Reading substitutions in a minibinder for a Deinococcus N-acetyltransferase

The target is an N-acetyltransferase from Deinococcus, possibly one domain of it: MLTFHTARLRLPELTPDLMQARLNLAPDASGFTHTLHLDGHDHLIGVPATWPGDALPLLPHLLAAGGPSGQFVLVRRQDRLAIGLMGQKGDPDGQGDLEIGYGLNPDARGEGYATEALRALLPHWHDLPGVRRVTAFTAPHNPASARVLQKAGFTHIGQADDPDGDDGPLLWWASR

The starting binder is: MRRFSVSELWRRYRRSRRLREELKRASAEALARQAEREEGPLSLEEWQELGARLVEERIMPFLEELERER

Structure prediction before any mutation:
Amino acid sequence: MLTFHTARLRLPELTPDLMQARLNLAPDASGFTHTLHLDGHDHLIGVPATWPGDALPLLPHLLAAGGPSGQFVLVRRQDRLAIGLMGQKGDPDGQGDLEIGYGLNPDARGEGYATEALRALLPHWHDLPGVRRVTAFTAPHNPASARVLQKAGFTHIGQADDPDGDDGPLLWWASR
Amino acid sequence: MRRFSVSELWRRYRRSRRLREELKRASAEALARQAEREEGPLSLEEWQELGARLVEERIMPFLEELERER
């Protein structure tokens, strides 16, 4: 199981057991405690009900696909709390672009955690087979996400159409 | 009709508001039914089966409808 480290974060790969535990959380519970086995040791983490936000509906599908999830949990070292999720959006495309995305719990935003995690994970993604560059998309009205990408070394390279035609063009970013 | 891979589903999920809303609705229904079970929480295998069924029975028909509207 892959795990990455930064000054303030542990970044373990999202496991089937954690996905199952989150999906089984009672609707009125505020969170739960989960044991991760990392580096030959058990580590207890807190998982609030706000985690993993917009990724929650995808967990059953990630479980159904099997294999490595390609997602990393942002675990804050200070309090051992799961504060976000960051990972690849499937496989690289025919041009070698590997799309990534992330989300943070509301209470963890604005502290530089997303940039910190992104900087740590970029070398891993660039080393994956078939990856020529790492890409991301942001909504034009979301400057916080753009700042995260800029700080991690992404450059704005264009716009992409919304494939369903609903939301207008997204800003297209690349690293490398 | 072309079948969508997990990779394509994930990429469309992020960029399609309508797909995100349908997945959220389907997942919320599944979570509510799970919470009401007398047998207790679902096993890993039961969640995997549910995930596969949601794709086949809810998500794929929804995506086919969206593609016809284009």

Every structure and binding change here is predicted by a model that judges each variant's interface, and none is measured.

What happens when L42V shortens a side chain in the binder's loop between helices 2 and 3? The calculation strongly disfavors it. Valine keeps leucine's backbone hydrogen bonds to target Q20 and N24, but nearby binder P41 and A35 lose their packing on target N24 and P27. Branching so close to the backbone may strain the loop.

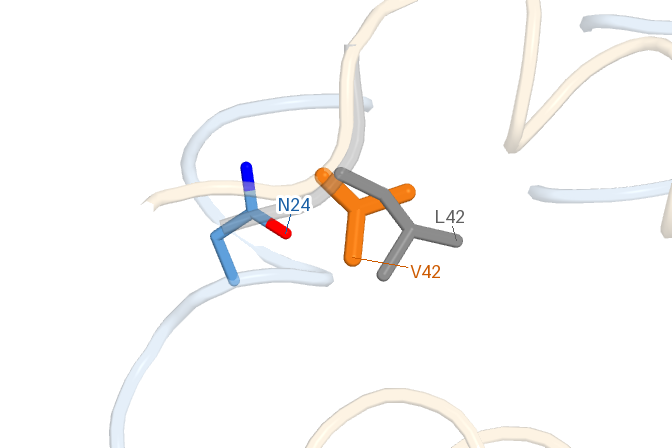
L42V beside target N24, with the old side chain in gray, the new one in orange and target residues in blue. Here and below, any dashes link polar atoms that lie close in one sampled model; a bond that most other predictions lack is treated as absent in the text.

How does the binder fare with S7F/R18F, in helices 1 and 2? This pair is heavily disfavored. S7 packs on target G90 and hydrogen-bonds to D91, while R18 forms a salt bridge with target D166. The phenylalanines only graze D91 and D164, respectively. Acidic loops probably offer little to aromatic rings, though the two effects cannot be separated.

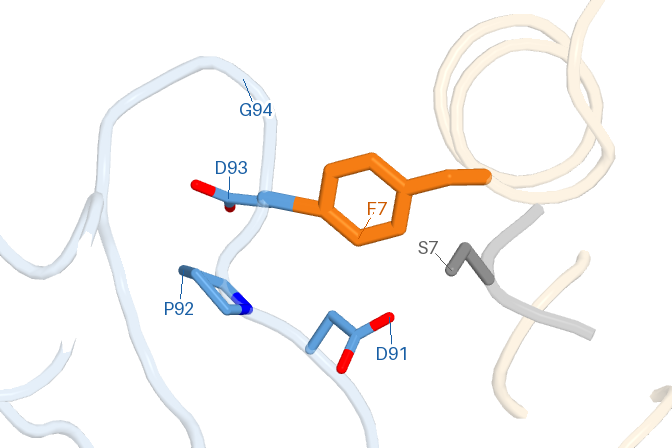
S7F near target D91, P92, D93 and G94, with the old binder laid onto the new pose.

What about L44F, in binder helix 3? The calculation disfavors it by a wide margin, and the model cannot place the binder reliably. Leucine nestles against target P16, Q20 and L63. Phenylalanine is also hydrophobic, so its larger, rigid shape is the likely difficulty.

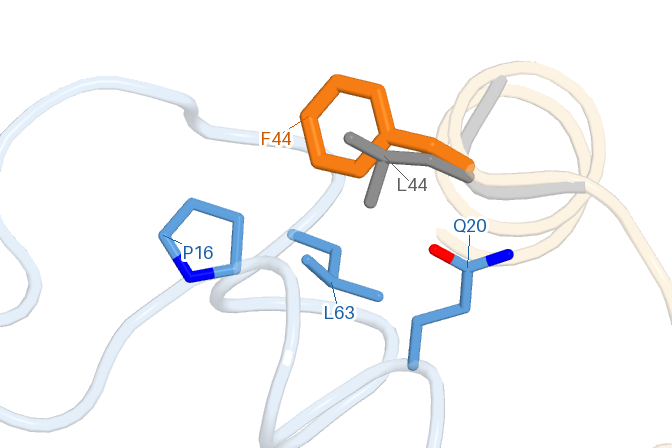
L44F with target P16, Q20 and L63.

Does S7E change the prediction? It is neither favored nor disfavored. Glutamate still packs on target G90 but gives up serine's hydrogen bonds to D91, while binder R17 picks up contact with target D166. Those hydrogen bonds appear dispensable, and the starting design remains the baseline.

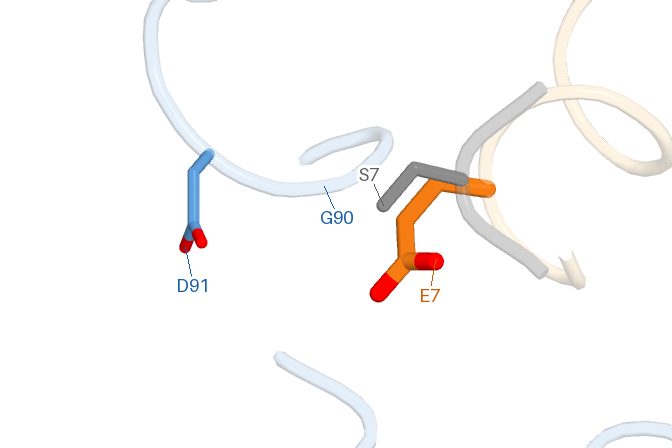
S7E beside target G90 and D91.

What does L9F/R14H do in helix 1? The calculation has no real preference. Phenylalanine packs on target L58 and H61, where leucine has no steady contact. Histidine keeps arginine's packing on target K89 and adds a hydrogen bond there, but loses F137 and the salt bridge to E99. Gains may offset losses, and neither substitution is kept.

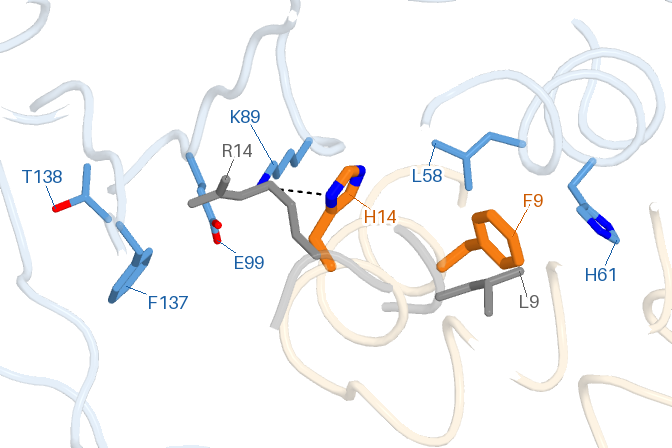
L9F/R14H with target L58, H61, K89, E99, F137 and T138.

How is S16A/A52R received? It is disfavored by the calculation. S16, in the loop after binder helix 1, packs on and hydrogen-bonds to target D164, whereas alanine has no hydroxyl and no lasting contact. Position 52 in helix 3 only brushes target A64 with either side chain. The lost hydrogen bond is a plausible cause, but this round does not isolate it.

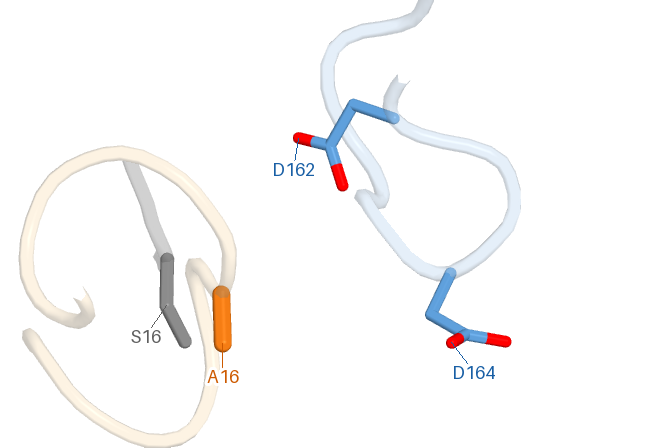
S16A near target D162 and D164.

What follows from R20I/L23A in binder helix 2? The calculation disfavors the pair. R20 lightly touches target D167, a contact isoleucine does not hold, and the packing of binder L23 on target H61 fades to a graze with alanine. Removing a positive charge near an acidic loop could be costly, as could trimming a hydrophobic contact.

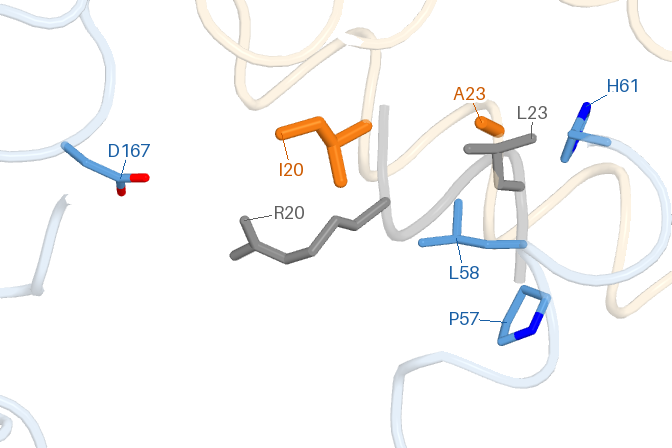
R20I/L23A with target P57, L58, H61 and D167.

What if S7P/P41E puts a proline into helix 1 and takes one out of the loop before helix 3? The result is sharply disfavored. Both positions keep their packing, on target G90 and N24 respectively, but the hydrogen bonds to D91 go, as does binder R14's salt bridge to target E99. Since S7E tolerates losing those hydrogen bonds, a distorted helix or a loosened loop seems a likelier explanation.

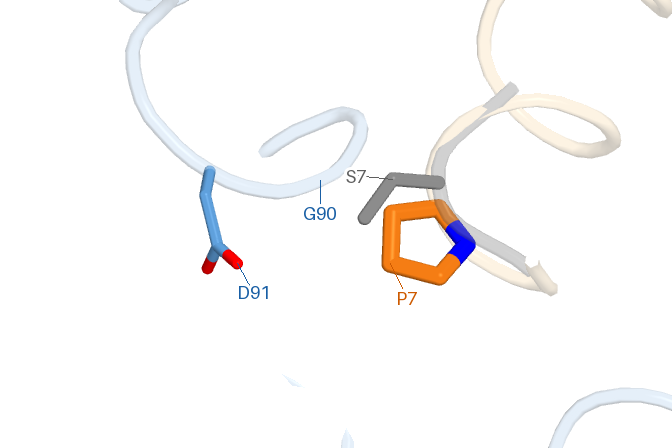
S7P beside target G90 and D91.

Where does L54F/R70A leave the design? It is disfavored relative to the baseline. L54 in helix 3 packs on target H61, and R70 at the binder's tail hydrogen-bonds to the backbone of target P163. Neither replacement holds a steady contact. Alanine cannot supply that side-chain hydrogen bond, and the ring may not fit where leucine does.

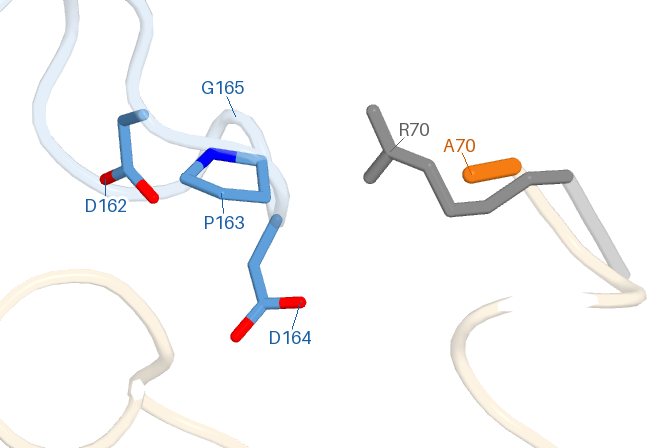
R70A near target D162, P163, D164 and G165.

How does the model respond to S16E/L44K? It strongly disfavors them and finds no dependable binding arrangement. Glutamate would bring negative charge toward serine's partner, target D164, while lysine would put a charge where leucine meets target P16, Q20 and L63. Either could be responsible, although L44F already suggests that position 44 is particular.

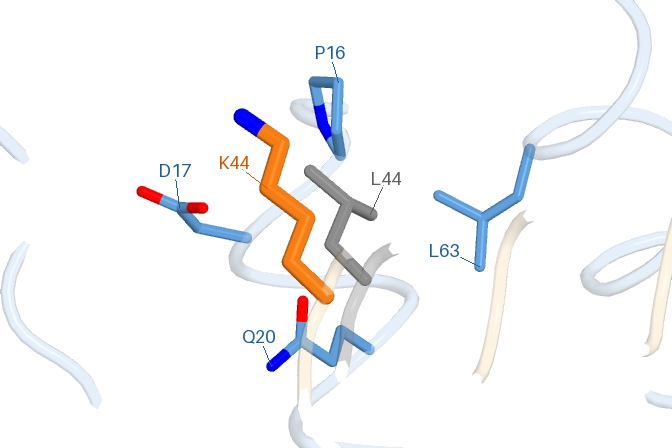
L44K with target P16, D17, Q20 and L63.

What does L42Y bring to the loop before helix 3? It is favored by the calculation and becomes the baseline. The backbone hydrogen bonds to target Q20 and N24 persist, and binder Q34 gains packing on N24, while a few contacts elsewhere slip. Tyrosine adds no target contact itself, so the reason is unclear. Like leucine, and unlike valine, it lacks a branch next to the backbone, which may suit the loop.

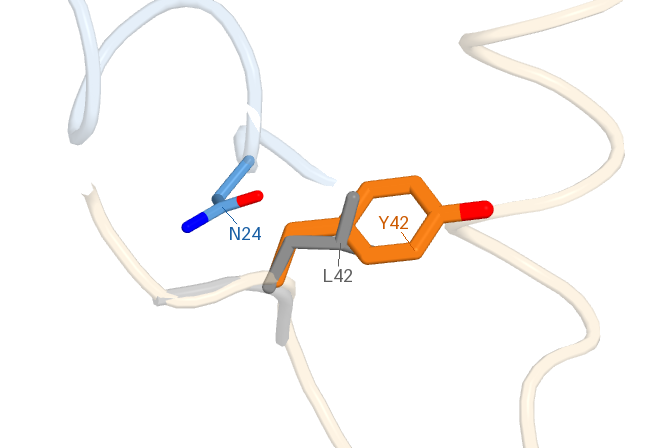
L42Y beside target N24.

What comes of Q48L/A52T in helix 3? The pair is heavily disfavored, leaving the binder's placement uncertain. In the baseline, Q48 packs on target L63 and A64 and hydrogen-bonds to the backbone of L63, while A52 just reaches A64. Leucine cannot make that bond and threonine is less suited to helices than alanine, so both may contribute.

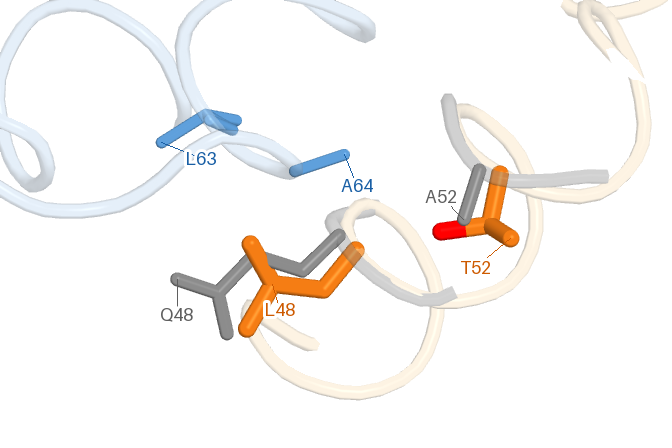
Q48L/A52T with target L63 and A64.

Does Y13R matter in helix 1? The calculation is essentially indifferent, and the baseline stands. Arginine preserves tyrosine's hydrogen bond to the backbone of target D54 and its packing on L58, though not on P57. An aromatic ring seems unnecessary here.

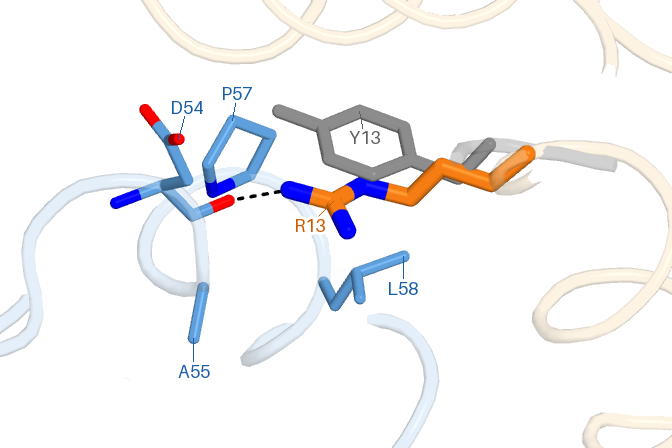
Y13R with target D54, A55, P57 and L58.

How does Y13L/S27F compare? The calculation favors it, and both substitutions join the baseline. Leucine loses the hydrogen bond to target D54 and makes only slight contact with L58. In helix 2, however, phenylalanine spreads across target L23, L56, P57 and P60, where serine packs only on P57. Covering this hydrophobic patch probably drives the gain, though S27F is never tried alone.

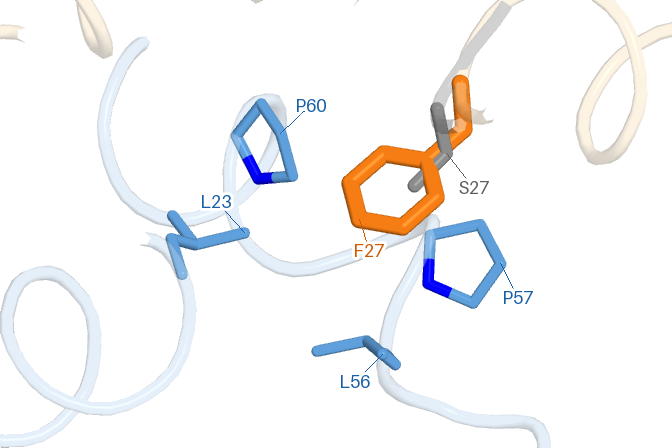
S27F with target L23, L56, P57 and P60.

What is the effect of V55S/M60L in helix 3? This pair is favored too and is carried forward. Serine replaces valine's packing on target H61 with a hydrogen bond, while position 60 has no steady target contact before or after. Binder V6 gains packing on target H61 and L62, and binder L9 on target L58, even as R14 loses its salt bridge to target E99. The new hydrogen bond may help, but so might an internal adjustment around binder L60.

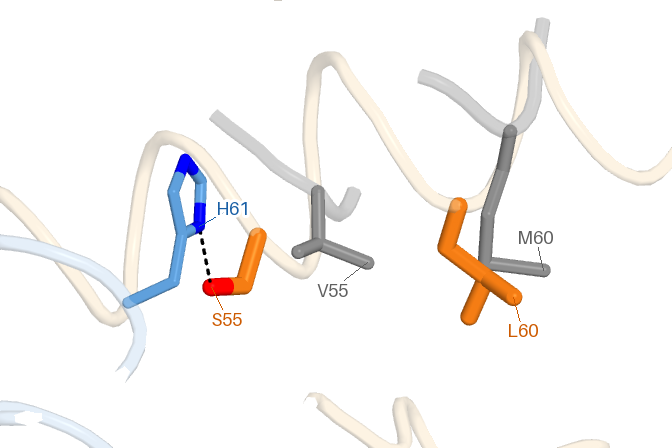
V55S/M60L with target H61.

What happens with S16K/I59L? The calculation disfavors it. Lysine forms a salt bridge with target D164, which serine now scarcely reaches, and leucine in helix 3 packs on target H61 where isoleucine only grazes it. Elsewhere, binder R11 and Q34 lose hydrogen bonds to target K89 and N24, while binder S7 and R14 regain polar contacts. The contacts give no clear explanation, and a new salt bridge is evidently no guarantee.

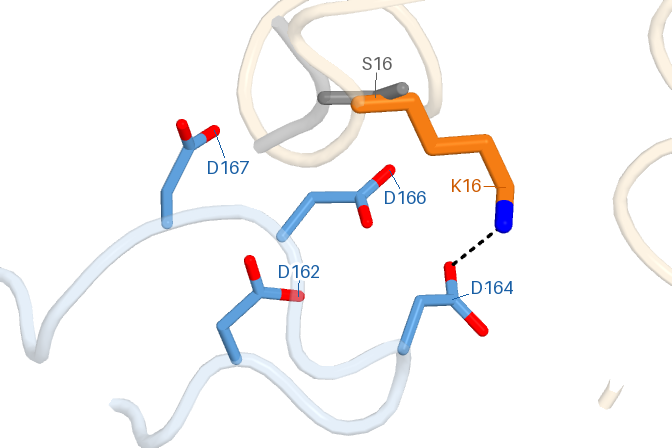
S16K with target D162, D164, D166 and D167.

How does L9Y/R15M play out in helix 1? It is disfavored by the calculation. Tyrosine hydrogen-bonds to target H61 but gives up leucine's packing on L58. Methionine packs on target A160, D161 and D162, replacing arginine's light contacts in that region. Binder V6 loses target H61 and L62, and binder W10 also loses L62, suggesting that helix 1 sits less snugly.

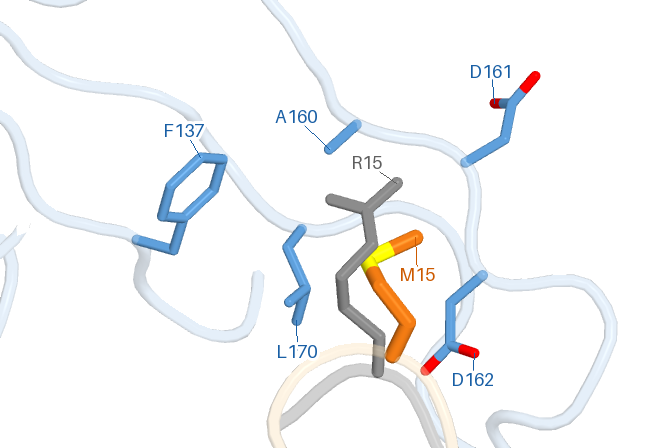
R15M with target F137, A160, D161, D162 and L170.

What does V6Q do near the start of helix 1? The calculation disfavors it. Valine packs on target H61, L62 and A65, whereas polar glutamine only skims them and G90. Binder L9 and W10 lose packing too. R14 regains its salt bridge to target E99, as in the two preceding rounds, but this apparently cannot make up for a looser hydrophobic fit.

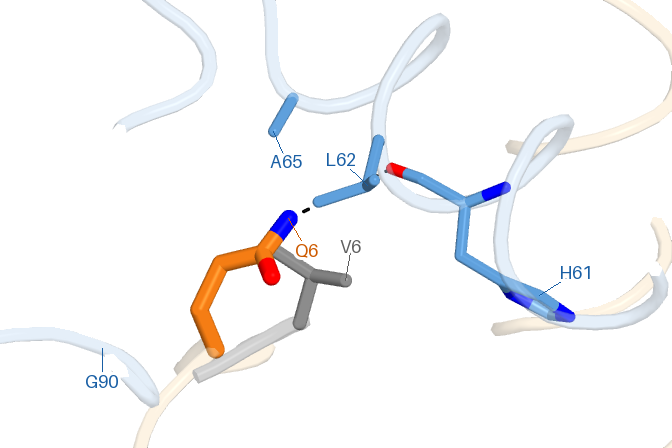
V6Q with target H61, L62, A65 and G90.

The best design overall carries Y13L/S27F/L42Y/V55S/M60L, has a confidently predicted interface and is strongly favored over the start: MRRFSVSELWRRLRRSRRLREELKRAFAEALARQAEREEGPYSLEEWQELGARLSEERILPFLEELERER

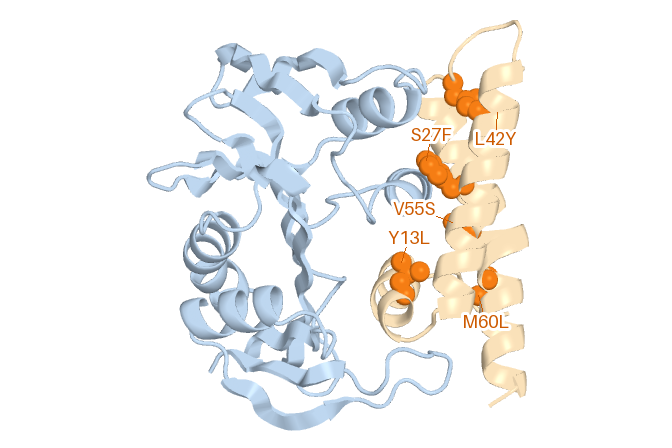
The whole final complex, with the target in pale blue, the binder in pale orange and side chains that differ from the start as orange spheres.

The predictions favor a binder that covers the target's largely hydrophobic surface from L56 to A65, together with target L23. On the binder, that means compact valine at 6, hydrophobic side chains at 9, 10 and 23, phenylalanine at 27, tryptophan at 47 and, especially, leucine at 44. Tyrosine is preferred at 42, where the backbone bonds to target Q20 and N24. Glutamine at 48 against target L63 and serine at 55 against target H61 also belong to the favored design, though their support comes from paired substitutions.

Around this core, binder arginines 12, 17, 20 and 70 meet the target's acidic loop from D164 to D167, while the polar contacts to target D91 and E99 appear expendable. The predictions argue against valine at 42, glutamine at 6 and a ring at 44. With less certainty, they discourage a charge at 44, proline or phenylalanine at 7, replacing serine at 16, and gaining a salt bridge at the expense of hydrophobic packing.